Scientist: The target is bacterial Immunity protein 32: MLLTFEYNTKGVVEIFMDKEGRRSLIESLERLSPGETKMDHDHLMTPAWAGAELTDEVQNAENQLINMVTVFLVRDELNNDSEMRDGQFRAS

The starting design is a 66-residue helical minibinder: SIEQIKRDLEEIIRRGGRLGYNAQMDLDMLNGLLRLGNPEYIRVAAEMARDYIEEAREADAEAAAQ

Predicted starting complex, target first:
């Protein structure tokens, strides 16, 4: 399985995956669920972060390996869109 | 402190639900990094766990205010 996140020299995140890595990422994202907090989260980590969700096989030697990614599922009604302005619930 | 963070996470875990699930993931991360012994990663994980604890407390306060 390949699922490696890298930070390139230009400030861009590059994500390298094979077929199994893609499926693993999809399953991780699908486990996110709305709940009591405004944001549900999961950690994707390499063995250096005591995880197994990410691989540490760097594809581009110039890039920096990313060992830890946190993903969030933001609750729909709390996404920062124009319909949810500050004080809207309380100012009325 | 790491020990206070663990106690706060354990309290949230006992409440159950998604709050408890997220708290368990953060506690597992912190314990794994403590076993590995990388002090910078432990510091970062502790900060992330502290941020989650604050978010969980804010969610409780928000629900009580409604």
């Amino acid at each position: 399985m390949l699922l490696t996140f890298e930070y390139n020299t230009k400030g861009v995140v590059e994500i390298f995956m094979d077929k199994e890595g893609r499926r693993s990422l999809i399953e991780s994202l699908e486990r996110l669920s709305p709940g009591e907090t405004k944001m549900d989260h999961d950690h994707l980590m390499t063995p250096a972060w005591a995880g197994a969700e990410l691989t540490d096989e760097v594809q581009n030697a110039e890039n920096q390996l990313i060992n830890m990614v946190t993903v969030f599922l933001v609750r729909d009604e709390l996404n920062n869109d124009s319909e949810m302005r500050d004080g809207q619930f309380r100012a009325s | 402190s790491i020990e206070q963070i663990k106690r706060d996470l354990e309290e949230i875990i006992r409440r159950g639900g998604r709050l408890g699930y997220n708290a368990q993931m953060d506690l597992d991360m912190l314990n794994g990094l403590l076993r590995l012994g990388n002090p910078e990663y432990i510091r970062v994980a502790a900060e992330m766990a502290r941020d989650y604890i604050e978010e969980a407390r804010e969610a409780d306060a928000e629900a009580a205010a409604q």

Where do they meet?

Colleague: The binder's second and third helices cover a target strand carrying Asp40, His41, Asp42 and His43, flanked by loops bearing Glu36 and Trp49. The structures, and every verdict on whether binding rises, falls or holds, are computed rather than measured.

Scientist: All mutations are in the binder, and each variant is compared with the incumbent, the best design so far. Binder Asn22 hydrogen-bonds to target Asp40 and His41, Leu33 touches target Trp49, and Tyr52 touches target His41. Up, down or flat after p.Asn22Arg, p.Leu33Gly and p.Tyr52Asn?

Colleague: Predicted far down, with no reliable pose. Arginine may not fit asparagine's place, while the other mutations remove packing surface.

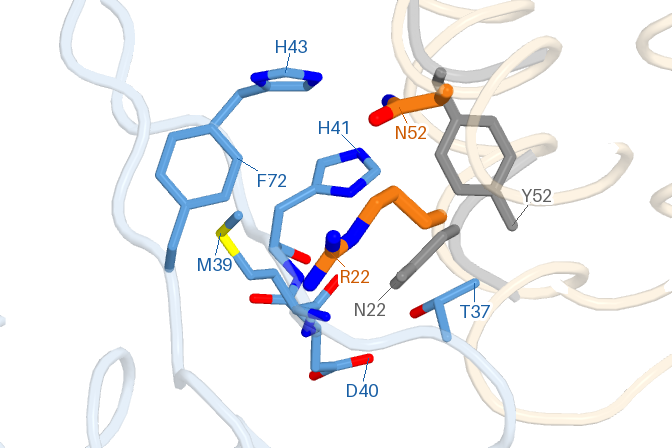
Mutations p.Asn22Arg and p.Tyr52Asn overlaid on the starting pose near target Asp40 and His41, with old side chains gray, new ones orange and target residues blue. These views use one predicted model apiece and draw its polar contacts as dashes; the discussion ignores those that don't recur across predictions.

Scientist: Binder Met25 lies against target His41 and Asp42. What happens with p.Met25Lys, plus p.Leu33Thr beside target Trp49?

Colleague: Predicted binding improves, making this the incumbent. Lys25 meets target Asp42, Thr33 keeps the tryptophan contact, and binder Leu36 gains one. A positive charge plausibly suits the aspartate, though either mutation could be responsible.

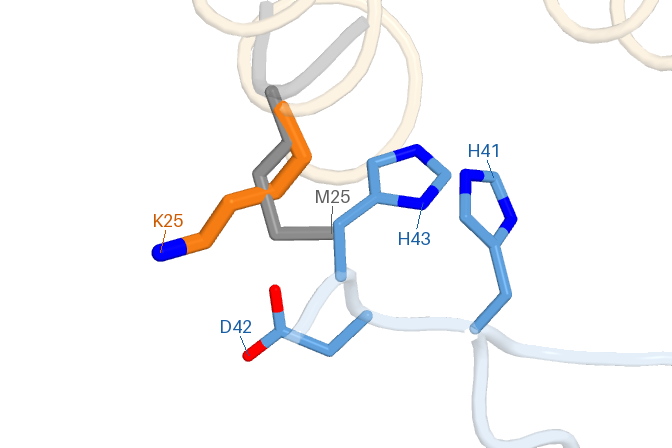
Mutation p.Met25Lys near target His41, Asp42 and His43.

Scientist: Binder Leu19 touches target Glu36, Lys25 target Asp42, and Tyr41 target Ala48 and Trp49. Do p.Leu19Phe, p.Lys25Glu and p.Tyr41Leu strengthen binding?

Colleague: No, predicted binding weakens sharply. Phe19 moves to target Thr37, and Leu41 keeps only Trp49. Glu25 sits close to target Asp42, suggesting charge repulsion.

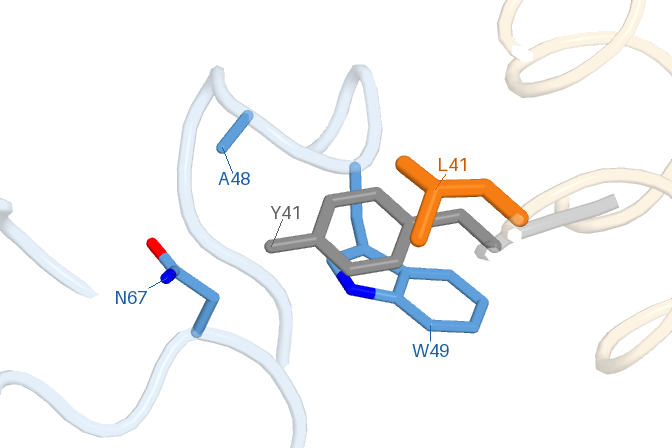
Mutation p.Tyr41Leu near target Ala48 and Trp49.

Scientist: Binder Leu19 and Tyr41 retain those contacts, and Thr33 touches target Trp49. Tighter or looser after p.Leu19Met, p.Thr33Pro and p.Tyr41Asn?

Colleague: Tighter, by prediction, and all three carry forward into the new incumbent. Met19 packs against target Glu36 and Thr37, with a backbone hydrogen bond to Glu36. Binder Pro33, Asn41 and now Ala45 touch Trp49. Both loops may fit better, but no mutation is isolated.

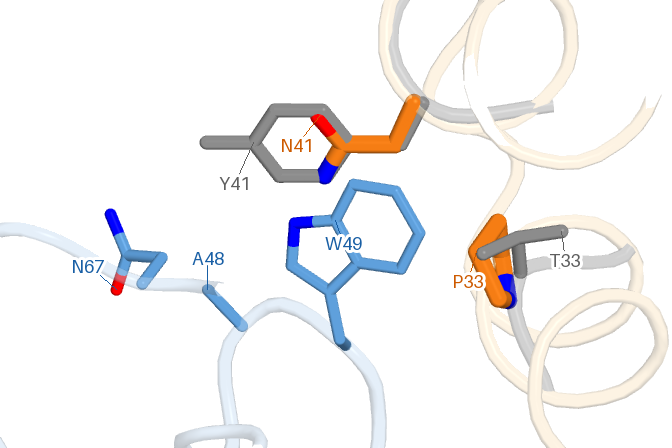
Mutations p.Tyr41Asn and p.Thr33Pro near target Ala48 and Trp49.

Scientist: Binder Asp26 hydrogen-bonds to target His41 and His43, and Glu62 pairs with target Arg75. Can you tell me whether p.Asp26Val with p.Glu62Leu damages the interface?

Colleague: Yes, binding likely suffers badly, and no dependable pose emerges. Hydrocarbon side chains cannot replace those polar bonds.

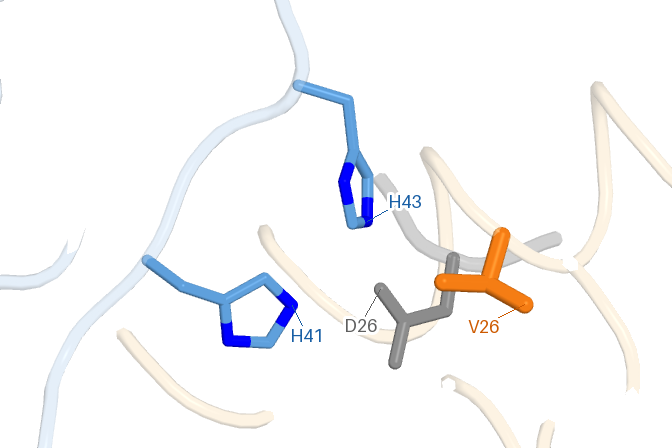
Mutation p.Asp26Val overlaid on the incumbent's pose near target His41 and His43.

Scientist: Binder Met29 nestles among target His43, Met45, Trp49 and Met68, and Ala45 touches Trp49. Do p.Met29Arg and p.Ala45Gly disrupt association?

Colleague: Yes, severely in the prediction, leaving the pose uncertain. Arginine brings charge into a largely nonpolar pocket, and glycine may loosen the helix.

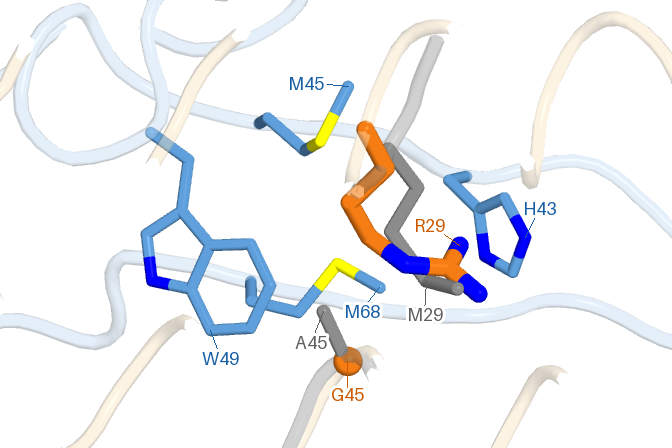
Mutations p.Met29Arg and p.Ala45Gly overlaid on the incumbent's pose near target Met45 and Trp49.

Scientist: Binder Asn22 bonds to target Asp40 and the His41 backbone, while Asn41 touches target Trp49. Up, down or flat after p.Asn22Gln and p.Asn41Trp?

Colleague: Predicted down. Gln22 keeps those bonds and Trp41 meets the target tryptophan, but the binder's links to target Glu36's backbone-bonded loop and Arg75 are weakened by a lost hydrogen bond and salt bridge. The larger side chains may nudge the binder aside.

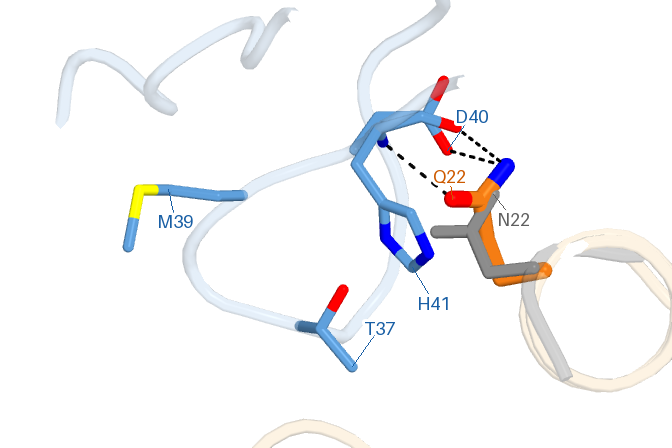
Mutation p.Asn22Gln near target Asp40 and His41.

Scientist: Binder Glu55 touches target Thr37 and bonds to the backbone of Lys38 and Met39. What happens with p.Glu55Thr, p.Met29Phe in the pocket, and p.Asn41Val beside target Trp49?

Colleague: Binding probably deteriorates greatly, with no trustworthy pose. A rigid ring may crowd the pocket, and threonine seems too short to reach that backbone.

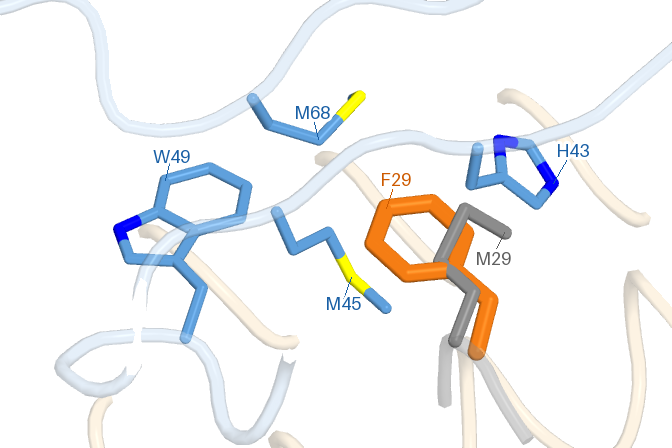
Mutation p.Met29Phe near target His43, Met45, Trp49 and Met68.

Scientist: At the same pocket and tryptophan contacts, do p.Met29Lys and p.Asn41Pro strengthen binding?

Colleague: No, computed binding is far weaker. Lys29 pairs with target Glu53 but gives up Trp49 and Met68, while Pro41 still touches Trp49. A salt bridge may be poor compensation for nonpolar packing.

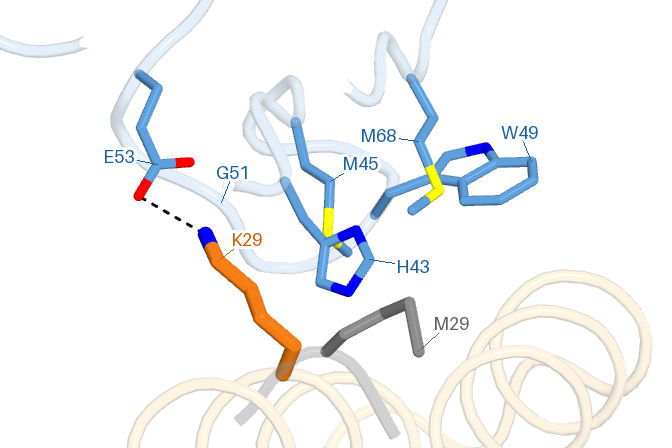
Mutation p.Met29Lys near target Met45, Trp49 and Glu53.

Scientist: Binder Lys25 now forms a salt bridge with target Asp42, Arg35 grazes target Ala50, and Val44 touches target Trp49. Tighter or looser after p.Lys25Ser, p.Arg35Gln and p.Val44Ala?

Colleague: Much looser in the model, and the pose shifts. Ser25 hydrogen-bonds to Asp42, Gln35 has no lasting contact, and Ala44 only brushes Trp49. Losing both charge pairing and packing probably matters.

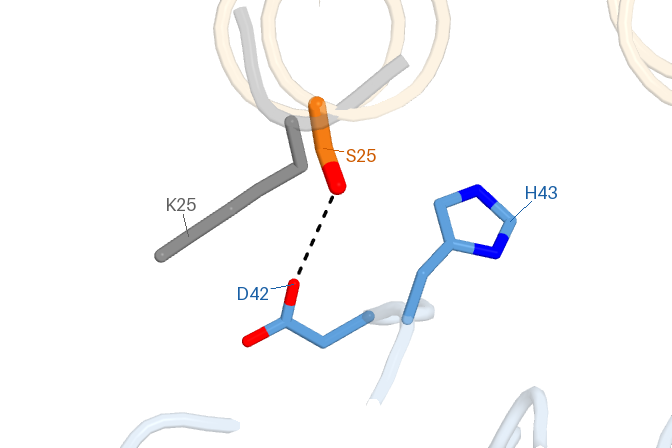
Mutation p.Lys25Ser near target Asp42 and His43.

Scientist: Binder Asn22 bonds to the target strand, and Tyr52 touches target Thr37 and His41. Do p.Asn22Tyr and p.Tyr52Leu damage the interface?

Colleague: Yes, binding likely suffers heavily, and no pose is convincing. Tyrosine is probably too bulky to reproduce asparagine's bonds.

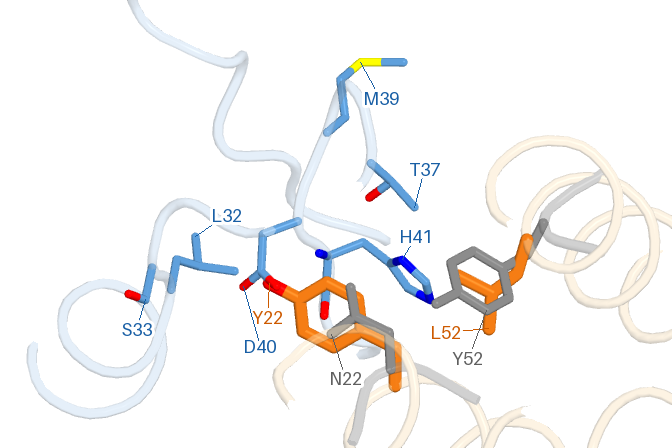
Mutations p.Asn22Tyr and p.Tyr52Leu overlaid on the incumbent's pose near target Thr37, Asp40 and His41.

Scientist: Binder Asp26 holds target His41 and His43. Does p.Asp26Glu, with p.Asn41Pro beside target Trp49, disrupt association?

Colleague: Yes, strongly by prediction. Both new residues keep their partners, yet binder Met19 leaves target Glu36. Glutamate's extra length may displace the helix, or proline may be responsible.

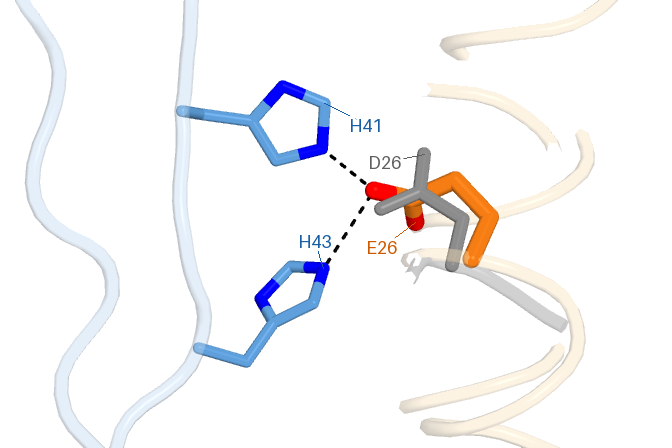
Mutation p.Asp26Glu near target His41 and His43.

Scientist: Binder Met29 fills the pocket, and Glu62 pairs with target Arg75. Up, down or flat after p.Met29Val and p.Glu62Lys?

Colleague: Far down, as modelled. Val29 touches the same residues, though perhaps less snugly. Lys62 loses the salt bridge and merely grazes target Glu83, so charge reversal may contribute.

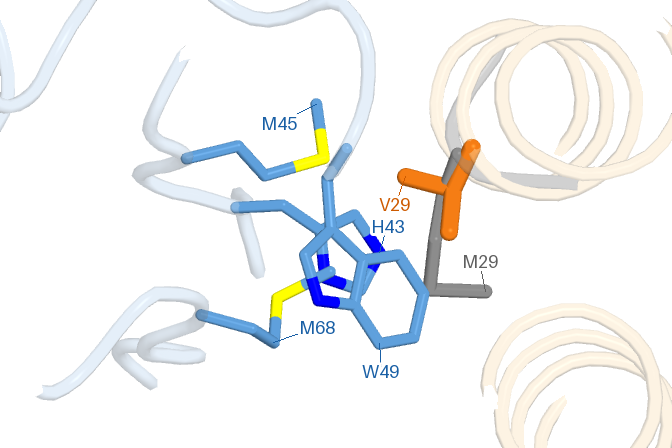
Mutation p.Met29Val near target His43, Met45, Trp49 and Met68.

Scientist: Binder Arg18 pairs with target Asp40, bonds to the Arg31 backbone, and touches Ser33 and Gly35. What happens with p.Arg18Gln, p.Asn41Thr by target Trp49, and p.Glu55Asp by the target Lys38 backbone?

Colleague: Binding probably deteriorates greatly. Thr41 keeps Trp49, but Gln18 retains only a hydrogen bond to Asp40, and Asp55 loses steady contact. Reach seems important at both positions.

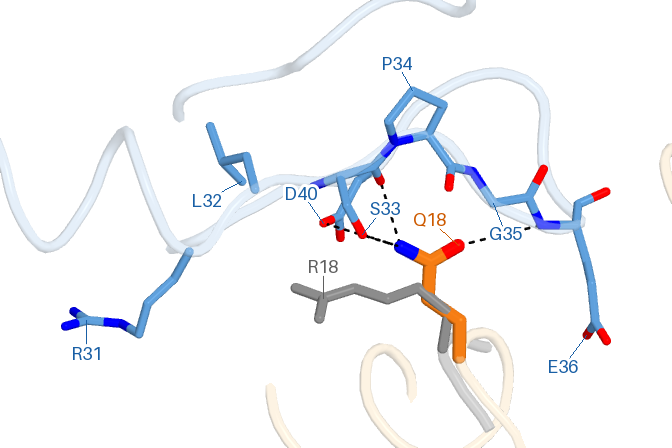
Mutation p.Arg18Gln near target Arg31, Ser33, Gly35 and Asp40.

Scientist: Binder Lys25 pairs with target Asp42, Gly32 brushes target Trp49 and Ala50, and Asn41 touches Trp49. Do p.Lys25Arg, p.Gly32Ala and p.Asn41Pro strengthen binding?

Colleague: No, predicted binding falls steeply. Arg25 pairs with target Asp42 and Glu53, and Ala32 and Pro41 touch Trp49, although binder Met29 loses target Met68. These contacts don't readily explain the drop. Every variant with Pro41 fares badly, but none tests it alone.

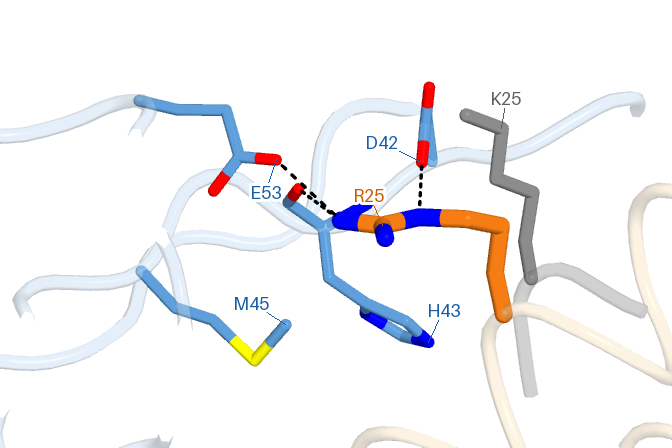
Mutation p.Lys25Arg near target Asp42, His43 and Glu53.

Scientist: Binder Gly32 skims target Trp49, Glu55 bonds to target backbone, and Glu62 pairs with target Arg75. Tighter or looser after p.Gly32Asn, p.Glu55Asp and p.Glu62His?

Colleague: Expected to be far looser, without a credible pose. Aspartate may again fall short, and histidine lacks the negative charge that suits arginine.

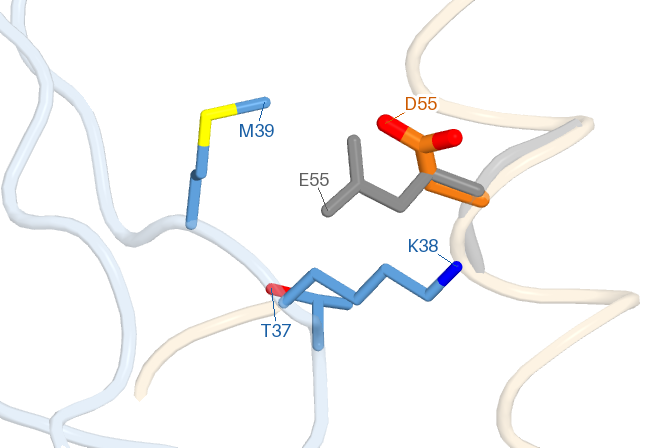
Mutation p.Glu55Asp overlaid on the incumbent's pose near target Thr37, Lys38 and Met39.

Scientist: Binder Met48 touches target Met68 and Thr70, beside the pocket holding Met29. Do p.Met29Ala and p.Met48Trp damage the interface?

Colleague: Yes, binding likely suffers greatly. Ala29 reaches only target His43. Trp48 spreads across target His43, Trp49, Met68 and Arg90, apparently without making up for the emptied pocket.

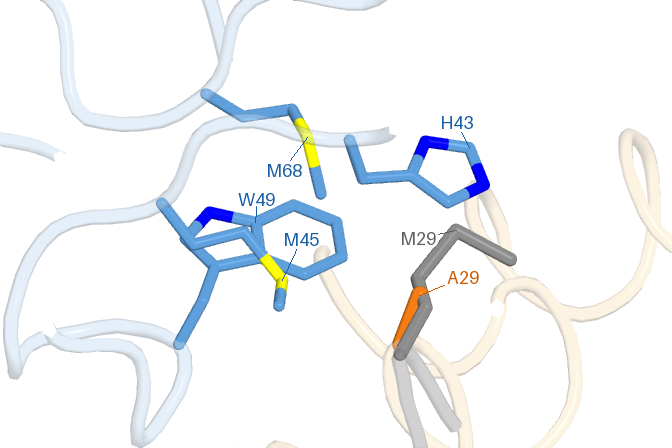
Mutation p.Met29Ala near target His43, Met45, Trp49 and Met68.

Scientist: Binder Asn22, Lys25 and Glu55 make polar bonds along the target from Lys38 to Asp42. Do p.Asn22Val, p.Lys25Glu and p.Glu55Thr disrupt association?

Colleague: Yes, predicted association is badly disrupted, with no reliable pose. The hydrogen bonds are presumably lost, and glutamate would again face target Asp42.

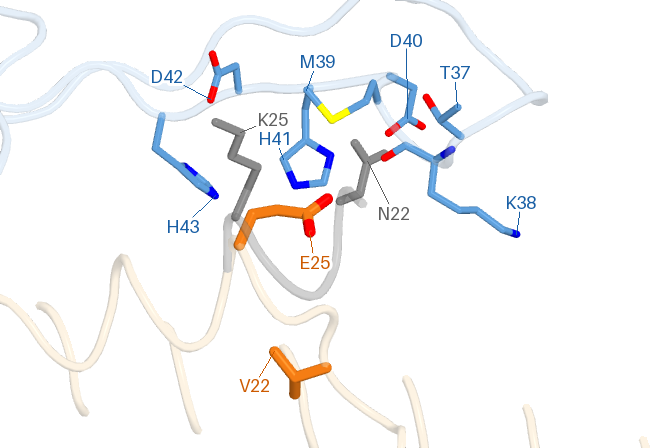
Mutations p.Lys25Glu and p.Asn22Val near target Asp40, His41 and Asp42.

Scientist: Binder Arg18 pairs with target Asp40, Pro33 touches target Trp49, and Leu36 covers target Ala48, Trp49 and Ala50. Up, down or flat after p.Arg18His, p.Pro33Lys and p.Leu36Phe?

Colleague: Predicted far down, with the pose unresolved. Histidine probably cannot replace the salt bridge, and larger side chains may crowd the tryptophan loop.

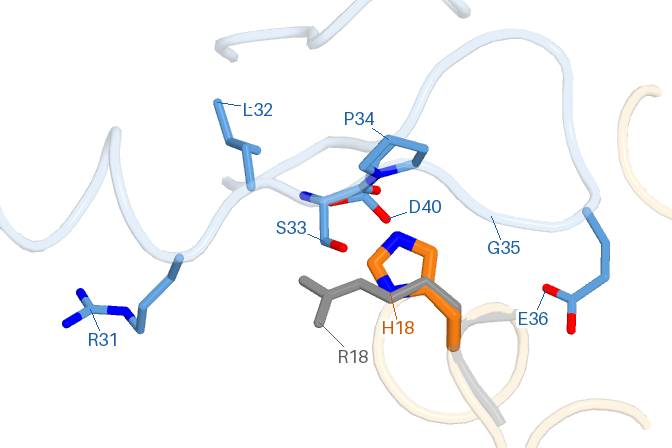
Mutation p.Arg18His overlaid on the incumbent's pose near target Arg31, Ser33 and Asp40.

Scientist: Which design is best overall?

Colleague: The incumbent, carrying p.Leu19Met, p.Met25Lys, p.Leu33Pro and p.Tyr41Asn relative to the start. It is predicted to bind far better than the starting design, through a confidently modelled interface.

Its sequence is: SIEQIKRDLEEIIRRGGRMGYNAQKDLDMLNGPLRLGNPENIRVAAEMARDYIEEAREADAEAAAQ

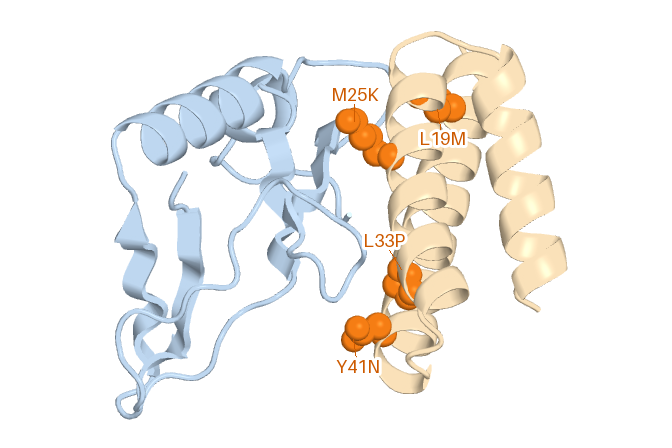
The final complex, with the target pale blue, the binder pale orange and side chains differing from the start as orange spheres.

Scientist: What does this target want from a binder?

Colleague: The predictions favor polar partners of matching length and charge along the target strand: binder Arg18 and Asn22 for Asp40, Lys25 for Asp42, and Asp26 for His41 and His43. Binder Glu55 reaches the target backbone, and Glu62 meets target Arg75.

They also favor flexible, nonpolar packing: binder Met29 in the pocket, Met48 against target Met68, and Met19 and Tyr52 by target Thr37. Binder Pro33, Leu36, Asn41, Val44 and Ala45 surround target Trp49.

They disfavor an acid facing target Asp42 and, in the binder, charged, ringed or shorter replacements for Met29, bulk at position 22, and shortening Arg18 or Glu55. Because the mutations always come in groups, each preference remains an inference.